# Shaping a nanobody against the phosphodiesterase CpdA

The target is CpdA from Hyphomicrobiales, a phosphodiesterase that hydrolyzes 3',5'-cyclic AMP. The site is made mostly of loops, with a few helical residues, and mixes charged, polar and hydrophobic side chains.

Target sequence: MLIAQLTDLHLRPRGMPAIRVVETNMFAVRAVAAVLALDPRPDVVLVTGDVVNNGTPDEYETAHQILQRLPMPVYVVPGNHDHRENFREGLKRFPGVNSHPRFVQYAIEDYPVRLIGLDTHIPKSSAGELCEERLAWLDKTLAAERGKPTLIFAHHPPFICGIGHMDKIRLLDGAERLEAIVRSNPQVKALTFGHHHRPIETLFGGALASIAPGVAHQVELDLRAGETEGQIAMEPPALRVWRWDGERLVSHMAYVERFPGPFPFIED

Starting nanobody, 116 residues: QLQLVESGGGLVQAGGSLRLSCTASGSTGDMGWFRQGPGKEREFVAYIDRDGIMRYYADSVKGRFTISRDNAKNTLYLQMNSLKSEDTAVYYCAADQDYESSDIVWGKGTRVTVSS

The two are predicted to dock like this:
Amino acid sequence: MLIAQLTDLHLRPRGMPAIRVVETNMFAVRAVAAVLALDPRPDVVLVTGDVVNNGTPDEYETAHQILQRLPMPVYVVPGNHDHRENFREGLKRFPGVNSHPRFVQYAIEDYPVRLIGLDTHIPKSSAGELCEERLAWLDKTLAAERGKPTLIFAHHPPFICGIGHMDKIRLLDGAERLEAIVRSNPQVKALTFGHHHRPIETLFGGALASIAPGVAHQVELDLRAGETEGQIAMEPPALRVWRWDGERLVSHMAYVERFPGPFPFIED
Amino acid sequence: QLQLVESGGGLVQAGGSLRLSCTASGSTGDMGWFRQGPGKEREFVAYIDRDGIMRYYADSVKGRFTISRDNAKNTLYLQMNSLKSEDTAVYYCAADQDYESSDIVWGKGTRVTVSS
């Protein structure tokens, strides 16, 4: 099974400039092209939040038009830049978005790897949460199928990474209990996130916790102690590729933009 | 209807400092400063996200200008230090609206003149 992960698209309405200098819509189109250029093509695509920049209906129209170019199923969850109600209406054609009555969270059972999307959104906040209702749903959902390898996907990472301005807007409320749930459910092989716009990995409850790089702009790598100011960097736009072979769930990084090659290894 | 009013422009000697303010009539999303010099196209100066956490600067002003915001007062700031004659421009405040509208709102601008 092959899973592509795109994250932090930050889409704007077509033809409307962003206040930022980054052309996020262009990079999202390139990211779709990069997914379609993979051989073999992914079986599914995950989009791990911050689908649009401001959460407006016009932005979700752009998101639908770009993402529907993908012929395989696309699974989406909201980030802090999304608006939950507008997300649910604008992206209702994608599977699972309206499965839960209050939150964009759902389980996909059709694959060798079980996929569980979580809604970490807090209205009008950059930080994330998993409230008691969301955690109780996750605990019950994991208990219903303990034997199947599982990938959890969400927007806000639950761990300290050492970038001070991102650490204060991570998954705050519910992070400790999420780790306890993961520790009690060894079928969870990995959790994958966005939000930090950097490739970052750690162990979390005995599983791999991975943050994917953004498809457009990244956050500058700044590990100085204390509070940092936060800056955008144009390190290579990228995406994550997950591969399940029946035994291991493996993560690869791929790049959105074209580069020279491939070239043969043959010297003589 | 969201409105933006800039203030704090004026005449200043090279090497001097100015602080620009932009007051919004209500809550805003991301905000930024742009400028238009004589005979030039409008150019990006600085960006700040809606929570005041993520910032980005044009290379020509990095290290000299600081963007900040006070969401309790609906006010955006630009602290301009070590001003150069090349910084002479009309400075515009821009804001994304909240999740109800995709329109970008612009202020009328404030003039900054840097004399040598």

Every structure and outcome here comes from calculation, and no affinity has been measured. Numbering is sequential along each chain, without an antibody scheme. All changes are in the binder, and each variant is compared with the running best, initially the starting design.

## Tyr47→Ser/Tyr99→Phe

What happens when one tyrosine shrinks to serine and another loses its hydroxyl?

Prediction: Tyr47→Ser/Tyr99→Phe is strongly disfavored by the calculation.

Binder Tyr47 rests against target Arg20 and Ile232, while Tyr99 meets target Gly55, His83 and Lys124. The variant cannot be placed reliably, so its contacts are unknown. Losing the ring at 47 is the more drastic chemical step, but the two effects cannot be separated.

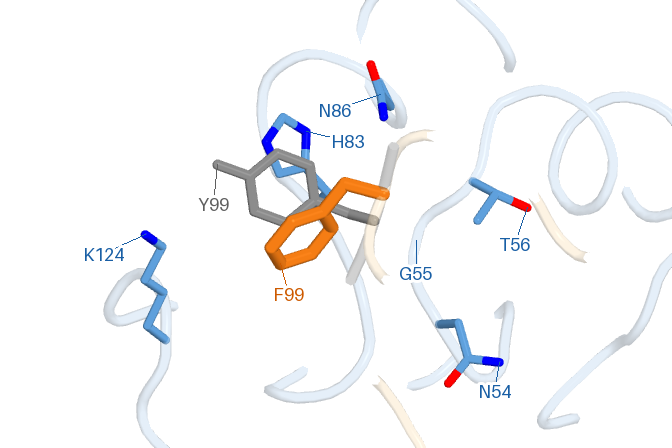
Tyr99→Phe is shown with the old side chain gray, the new one orange, and target residues including Gly55, His83 and Lys124 blue. In every panel, a dashed line is a polar contact in that particular model; the discussion ignores those that don't recur across predictions.

## Met54→Phe/Tyr99→Phe

How do phenylalanines fare at both 54 and 99?

Prediction: With Met54→Phe/Tyr99→Phe, predicted binding is reduced.

Binder Met54 lies against target Val219, and a rigid ring may fit less easily than its flexible chain. No dependable pose emerges, however, and the missing hydroxyl at 99 could also contribute.

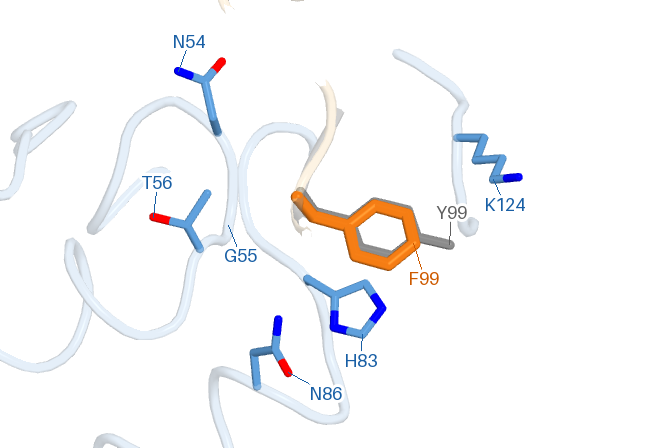
Tyr99→Phe appears with target Gly55, His83, Asn86 and Lys124.

## Met54→Gly

What if position 54 has no side chain?

Prediction: The calculation disfavors Met54→Gly.

Glycine has nothing to replace methionine's contact with target Val219, and it loosens the backbone. Either could account for the result, though the variant's placement is too uncertain to tell.

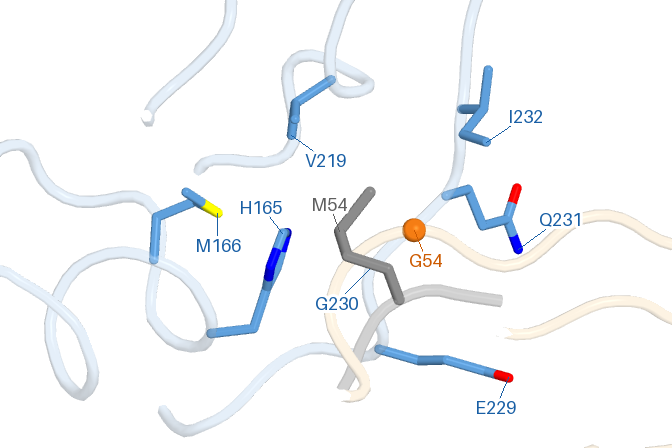
Met54→Gly is drawn with target residues including Val219, Gln231 and Ile232.

## Asp51→Asn/Arg55→Thr

What follows when two charged residues become neutral?

Prediction: Asp51→Asn/Arg55→Thr greatly reduces predicted binding.

Binder Asp51 hydrogen-bonds to target Ser126. Binder Arg55 forms a salt bridge with target Glu229 and a backbone hydrogen bond with target Gly230. Asparagine can still hydrogen-bond, whereas threonine cannot make a salt bridge. Without a trustworthy model of the pair, neither change can be singled out.

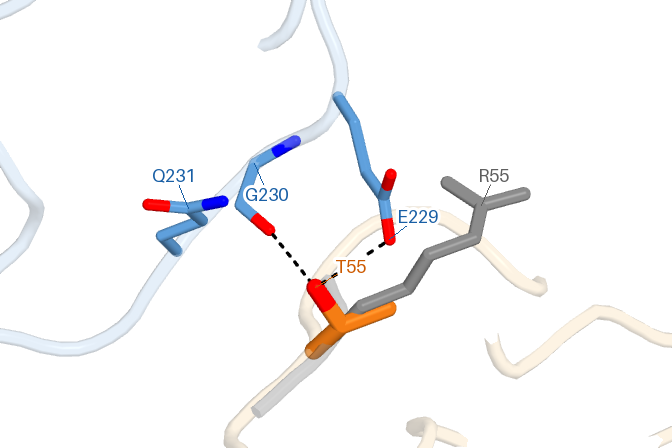
Arg55→Thr is shown beside target Glu229, Gly230 and Gln231.

## Tyr47→Arg

How does a long, positive side chain compare with tyrosine at 47?

Prediction: Tyr47→Arg is disfavored by the calculation.

The new contacts are unresolved. Arginine probably replaces the ring's broad contact with target Arg20 and Ile232 poorly, and it may bring like charges together. The starting design remains the running best.

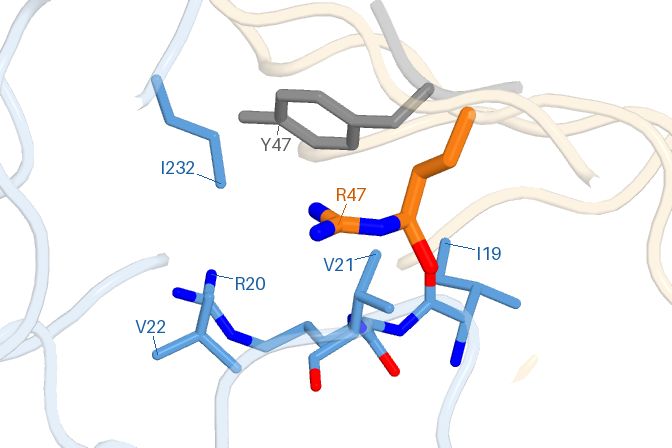
Tyr47→Arg appears with target Ile19 through Val22 and Ile232.

## Asp96→Glu

What does one extra methylene do to an acidic side chain?

Prediction: Asp96→Glu improves predicted binding, and the variant becomes the running best.

Aspartate makes a salt bridge with target Arg12, touches target Ile19 and hydrogen-bonds to target Asn54. Glutamate keeps these interactions and adds hydrogen bonds to target Asn53 and the Ile19 backbone, suggesting that its reach suits this polar cluster. Elsewhere, the backbone of binder Tyr99 gains a hydrogen bond to target Asn86, while binder Tyr57 loses one to target Glu229.

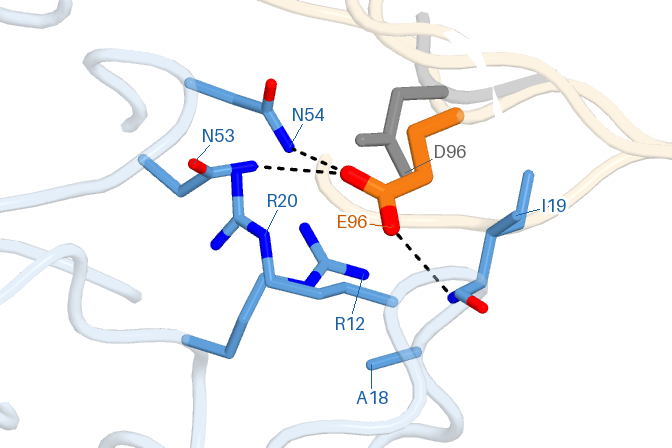
Asp96→Glu is drawn among target Arg12, Ile19, Asn53 and Asn54.

## Arg55→Tyr

With Glu96 in place, what does an aromatic ring do at 55?

Prediction: Predicted binding is sharply reduced by Arg55→Tyr.

In the running best, binder Arg55 lies along target Glu229, and its backbone hydrogen-bonds to those of target Gly230 and Ile232. Tyrosine removes a positive charge near an acid and might disturb that backbone pairing, but no reliable structure confirms this.

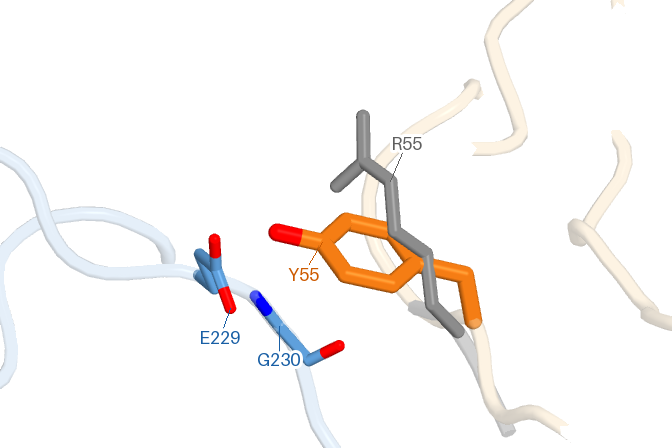
Arg55→Tyr is shown with target Glu229 and Gly230.

## Ser102→Phe

What if a small polar residue becomes large and hydrophobic?

Prediction: The calculation favors Ser102→Phe, which joins Glu96 in the running best.

Serine touches target Pro13 and hydrogen-bonds to target Thr56 and, through its backbone, target Arg12. Phenylalanine gives up those bonds and spreads across target Arg12, Pro13 and Met16. Covering this largely nonpolar patch plausibly repays the loss. Meanwhile, binder Asp30 switches its salt bridge from target Arg20 to Arg12, and binder Glu96 loses its hydrogen bond to the target's Ile19 backbone.

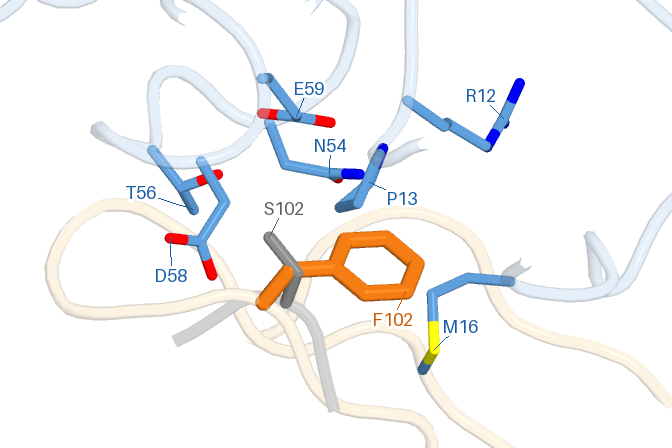
Ser102→Phe appears with target Arg12, Pro13, Met16 and Thr56.

## Tyr47→Gln

How does a neutral amide serve at 47?

Prediction: Tyr47→Gln is heavily disfavored by the calculation.

The model finds no convincing arrangement for this variant. Glutamine offers hydrogen bonding but little nonpolar surface, so it probably cannot stand in for the ring against target Arg20 and Ile232.

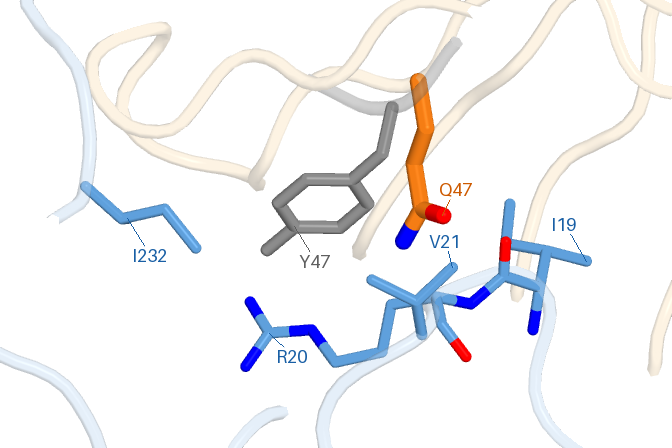
Tyr47→Gln is drawn with target Ile19, Arg20, Val21 and Ile232.

## Met31→Leu

What comes of exchanging one hydrophobic side chain for another?

Prediction: Met31→Leu reduces predicted binding.

Both side chains only graze target Ile19, so the contacts do not explain the result.

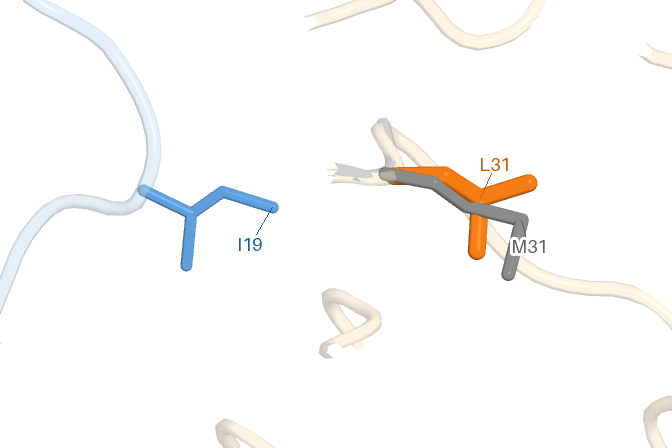
Met31→Leu is shown near target Ile19.

## Tyr47→Met

What about a flexible, nonpolar chain at 47?

Prediction: For Tyr47→Met, predicted binding is reduced.

Where tyrosine presses against target Arg20 and Ile232, methionine merely brushes target Ile19 and Ile232. Binder Glu96 regains its hydrogen bond to the target's Ile19 backbone, apparently without making up the difference. The ring's shape seems to matter along with its hydrophobicity.

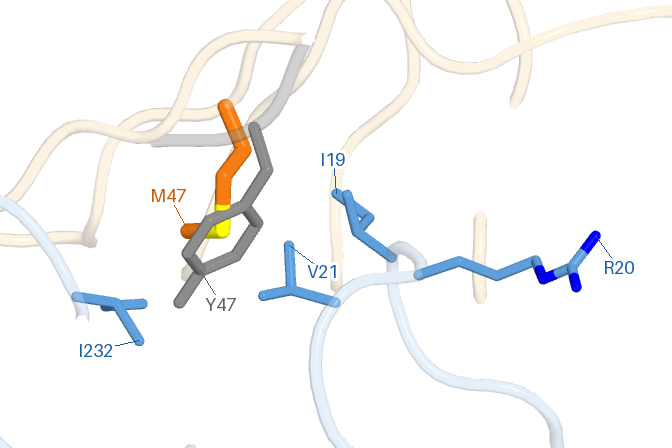
Tyr47→Met appears beside target Ile19, Arg20, Val21 and Ile232.

## Ala94→Phe/Gln97→Asn

What happens when 94 grows and 97 shortens?

Prediction: The calculation strongly disfavors Ala94→Phe/Gln97→Asn.

Binder Ala94 already sits against target Ile19, while binder Gln97 scarcely reaches target Asn54 and Thr56. Crowding by the new ring is a reasonable guess, although the changes come together and the resulting pose is uncertain.

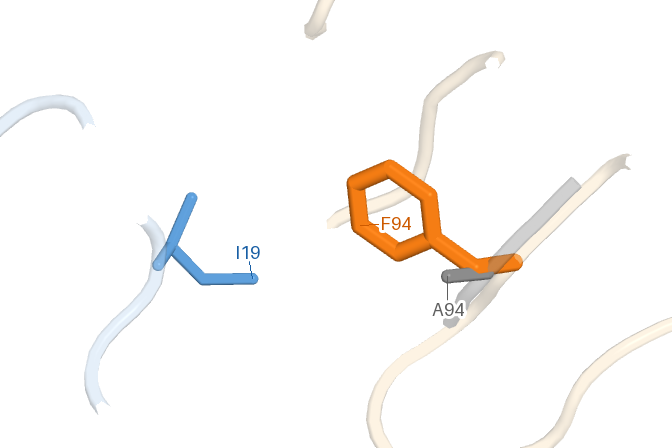
Ala94→Phe is drawn next to target Ile19.

## Met54→His/Glu96→Asn

How do a polar ring at 54 and a short amide at 96 fare together?

Prediction: Met54→His/Glu96→Asn leaves predicted binding greatly reduced.

Binder Met54 now nestles among target Val219, Gln231 and Ile232. Binder Glu96 pairs with target Arg12 and hydrogen-bonds to target Asn53 and Asn54. Histidine brings polarity to a mostly hydrophobic spot, and asparagine lacks glutamate's charge and reach. Either may hurt, and no credible pose distinguishes them.

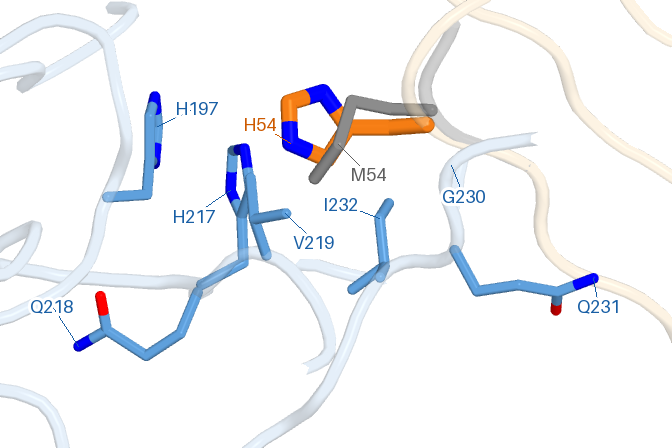
Met54→His, with the variant laid onto the earlier design's pose, is shown with target His217, Val219, Gln231 and Ile232.

## Asp98→Ile/Asp103→Met

What if two aspartates become hydrophobic residues?

Prediction: Asp98→Ile/Asp103→Met greatly improves predicted binding, and both changes are kept.

Binder Asp98 has only glancing contact with target Asn54 and Thr56, whereas isoleucine settles against that asparagine. Neither residue at 103 contacts the target consistently. Elsewhere, binder Arg50 moves its hydrogen bond from the backbone of target Asn80 to that of Asn53. Binder Asp51 loses hydrogen bonds to target Asn80 and Ser126 but gains contact with target His81, and binder Ile53 meets target Gly230. Closer packing, less negative charge or these wider shifts could contribute, and neither change can take the credit alone.

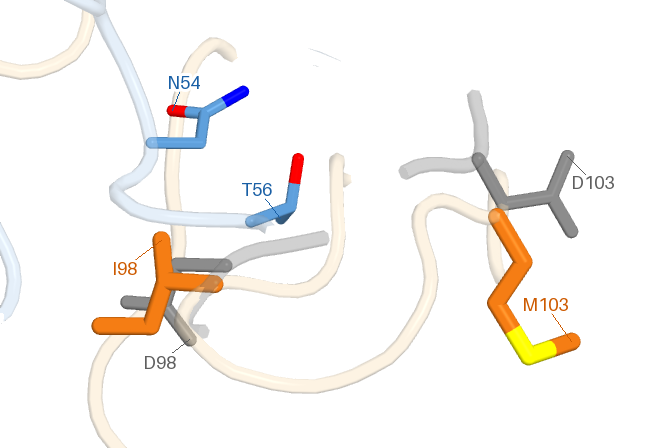
Asp98→Ile/Asp103→Met is shown with target Asn54 and Thr56.

## Asp96→Glu/Asp98→Ile/Ser102→Phe/Asp103→Met

The best design overall carries these four changes. The calculation strongly favors it over the start and models its interface with confidence.

Final sequence: QLQLVESGGGLVQAGGSLRLSCTASGSTGDMGWFRQGPGKEREFVAYIDRDGIMRYYADSVKGRFTISRDNAKNTLYLQMNSLKSEDTAVYYCAAEQIYESFMIVWGKGTRVTVSS

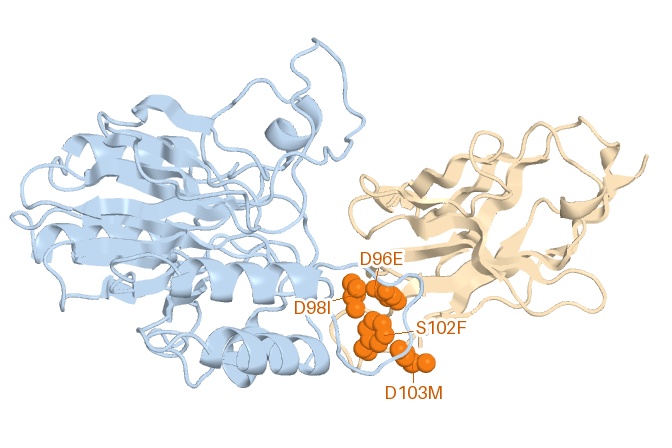
The whole final complex shows the target in pale blue, the binder in pale orange, and side chains that differ from the start as orange spheres.

## What does this target want from a binder?

The predictions favor nonpolar cover for the target stretch from Pro13 to Val22. Binder Phe34, Ala94 and Ile104 gather around target Ile19, and a ring at binder 102 covers target Pro13 and Met16. Tyrosine at binder 47, lying against target Arg20, outranks every replacement tried.

Near target Asn54, they favor the longer acid, glutamate, at binder 96, and also Ile98, tested only together with Met103. Binder Tyr99 rests on target His83 and Lys124. Toward target Ile232, the preference is for flexible, hydrophobic methionine at binder 54, with arginine retained at 55, although its earlier contacts are not evident in the final model.

The predictions argue against removing the ring at binder 47, or placing glycine at 54, tyrosine at 55 or leucine at 31. Rings at 54 or 94, asparagine at 51, 96 or 97, threonine at 55 and phenylalanine at 99 also call for caution, though each is disfavored only as part of a pair.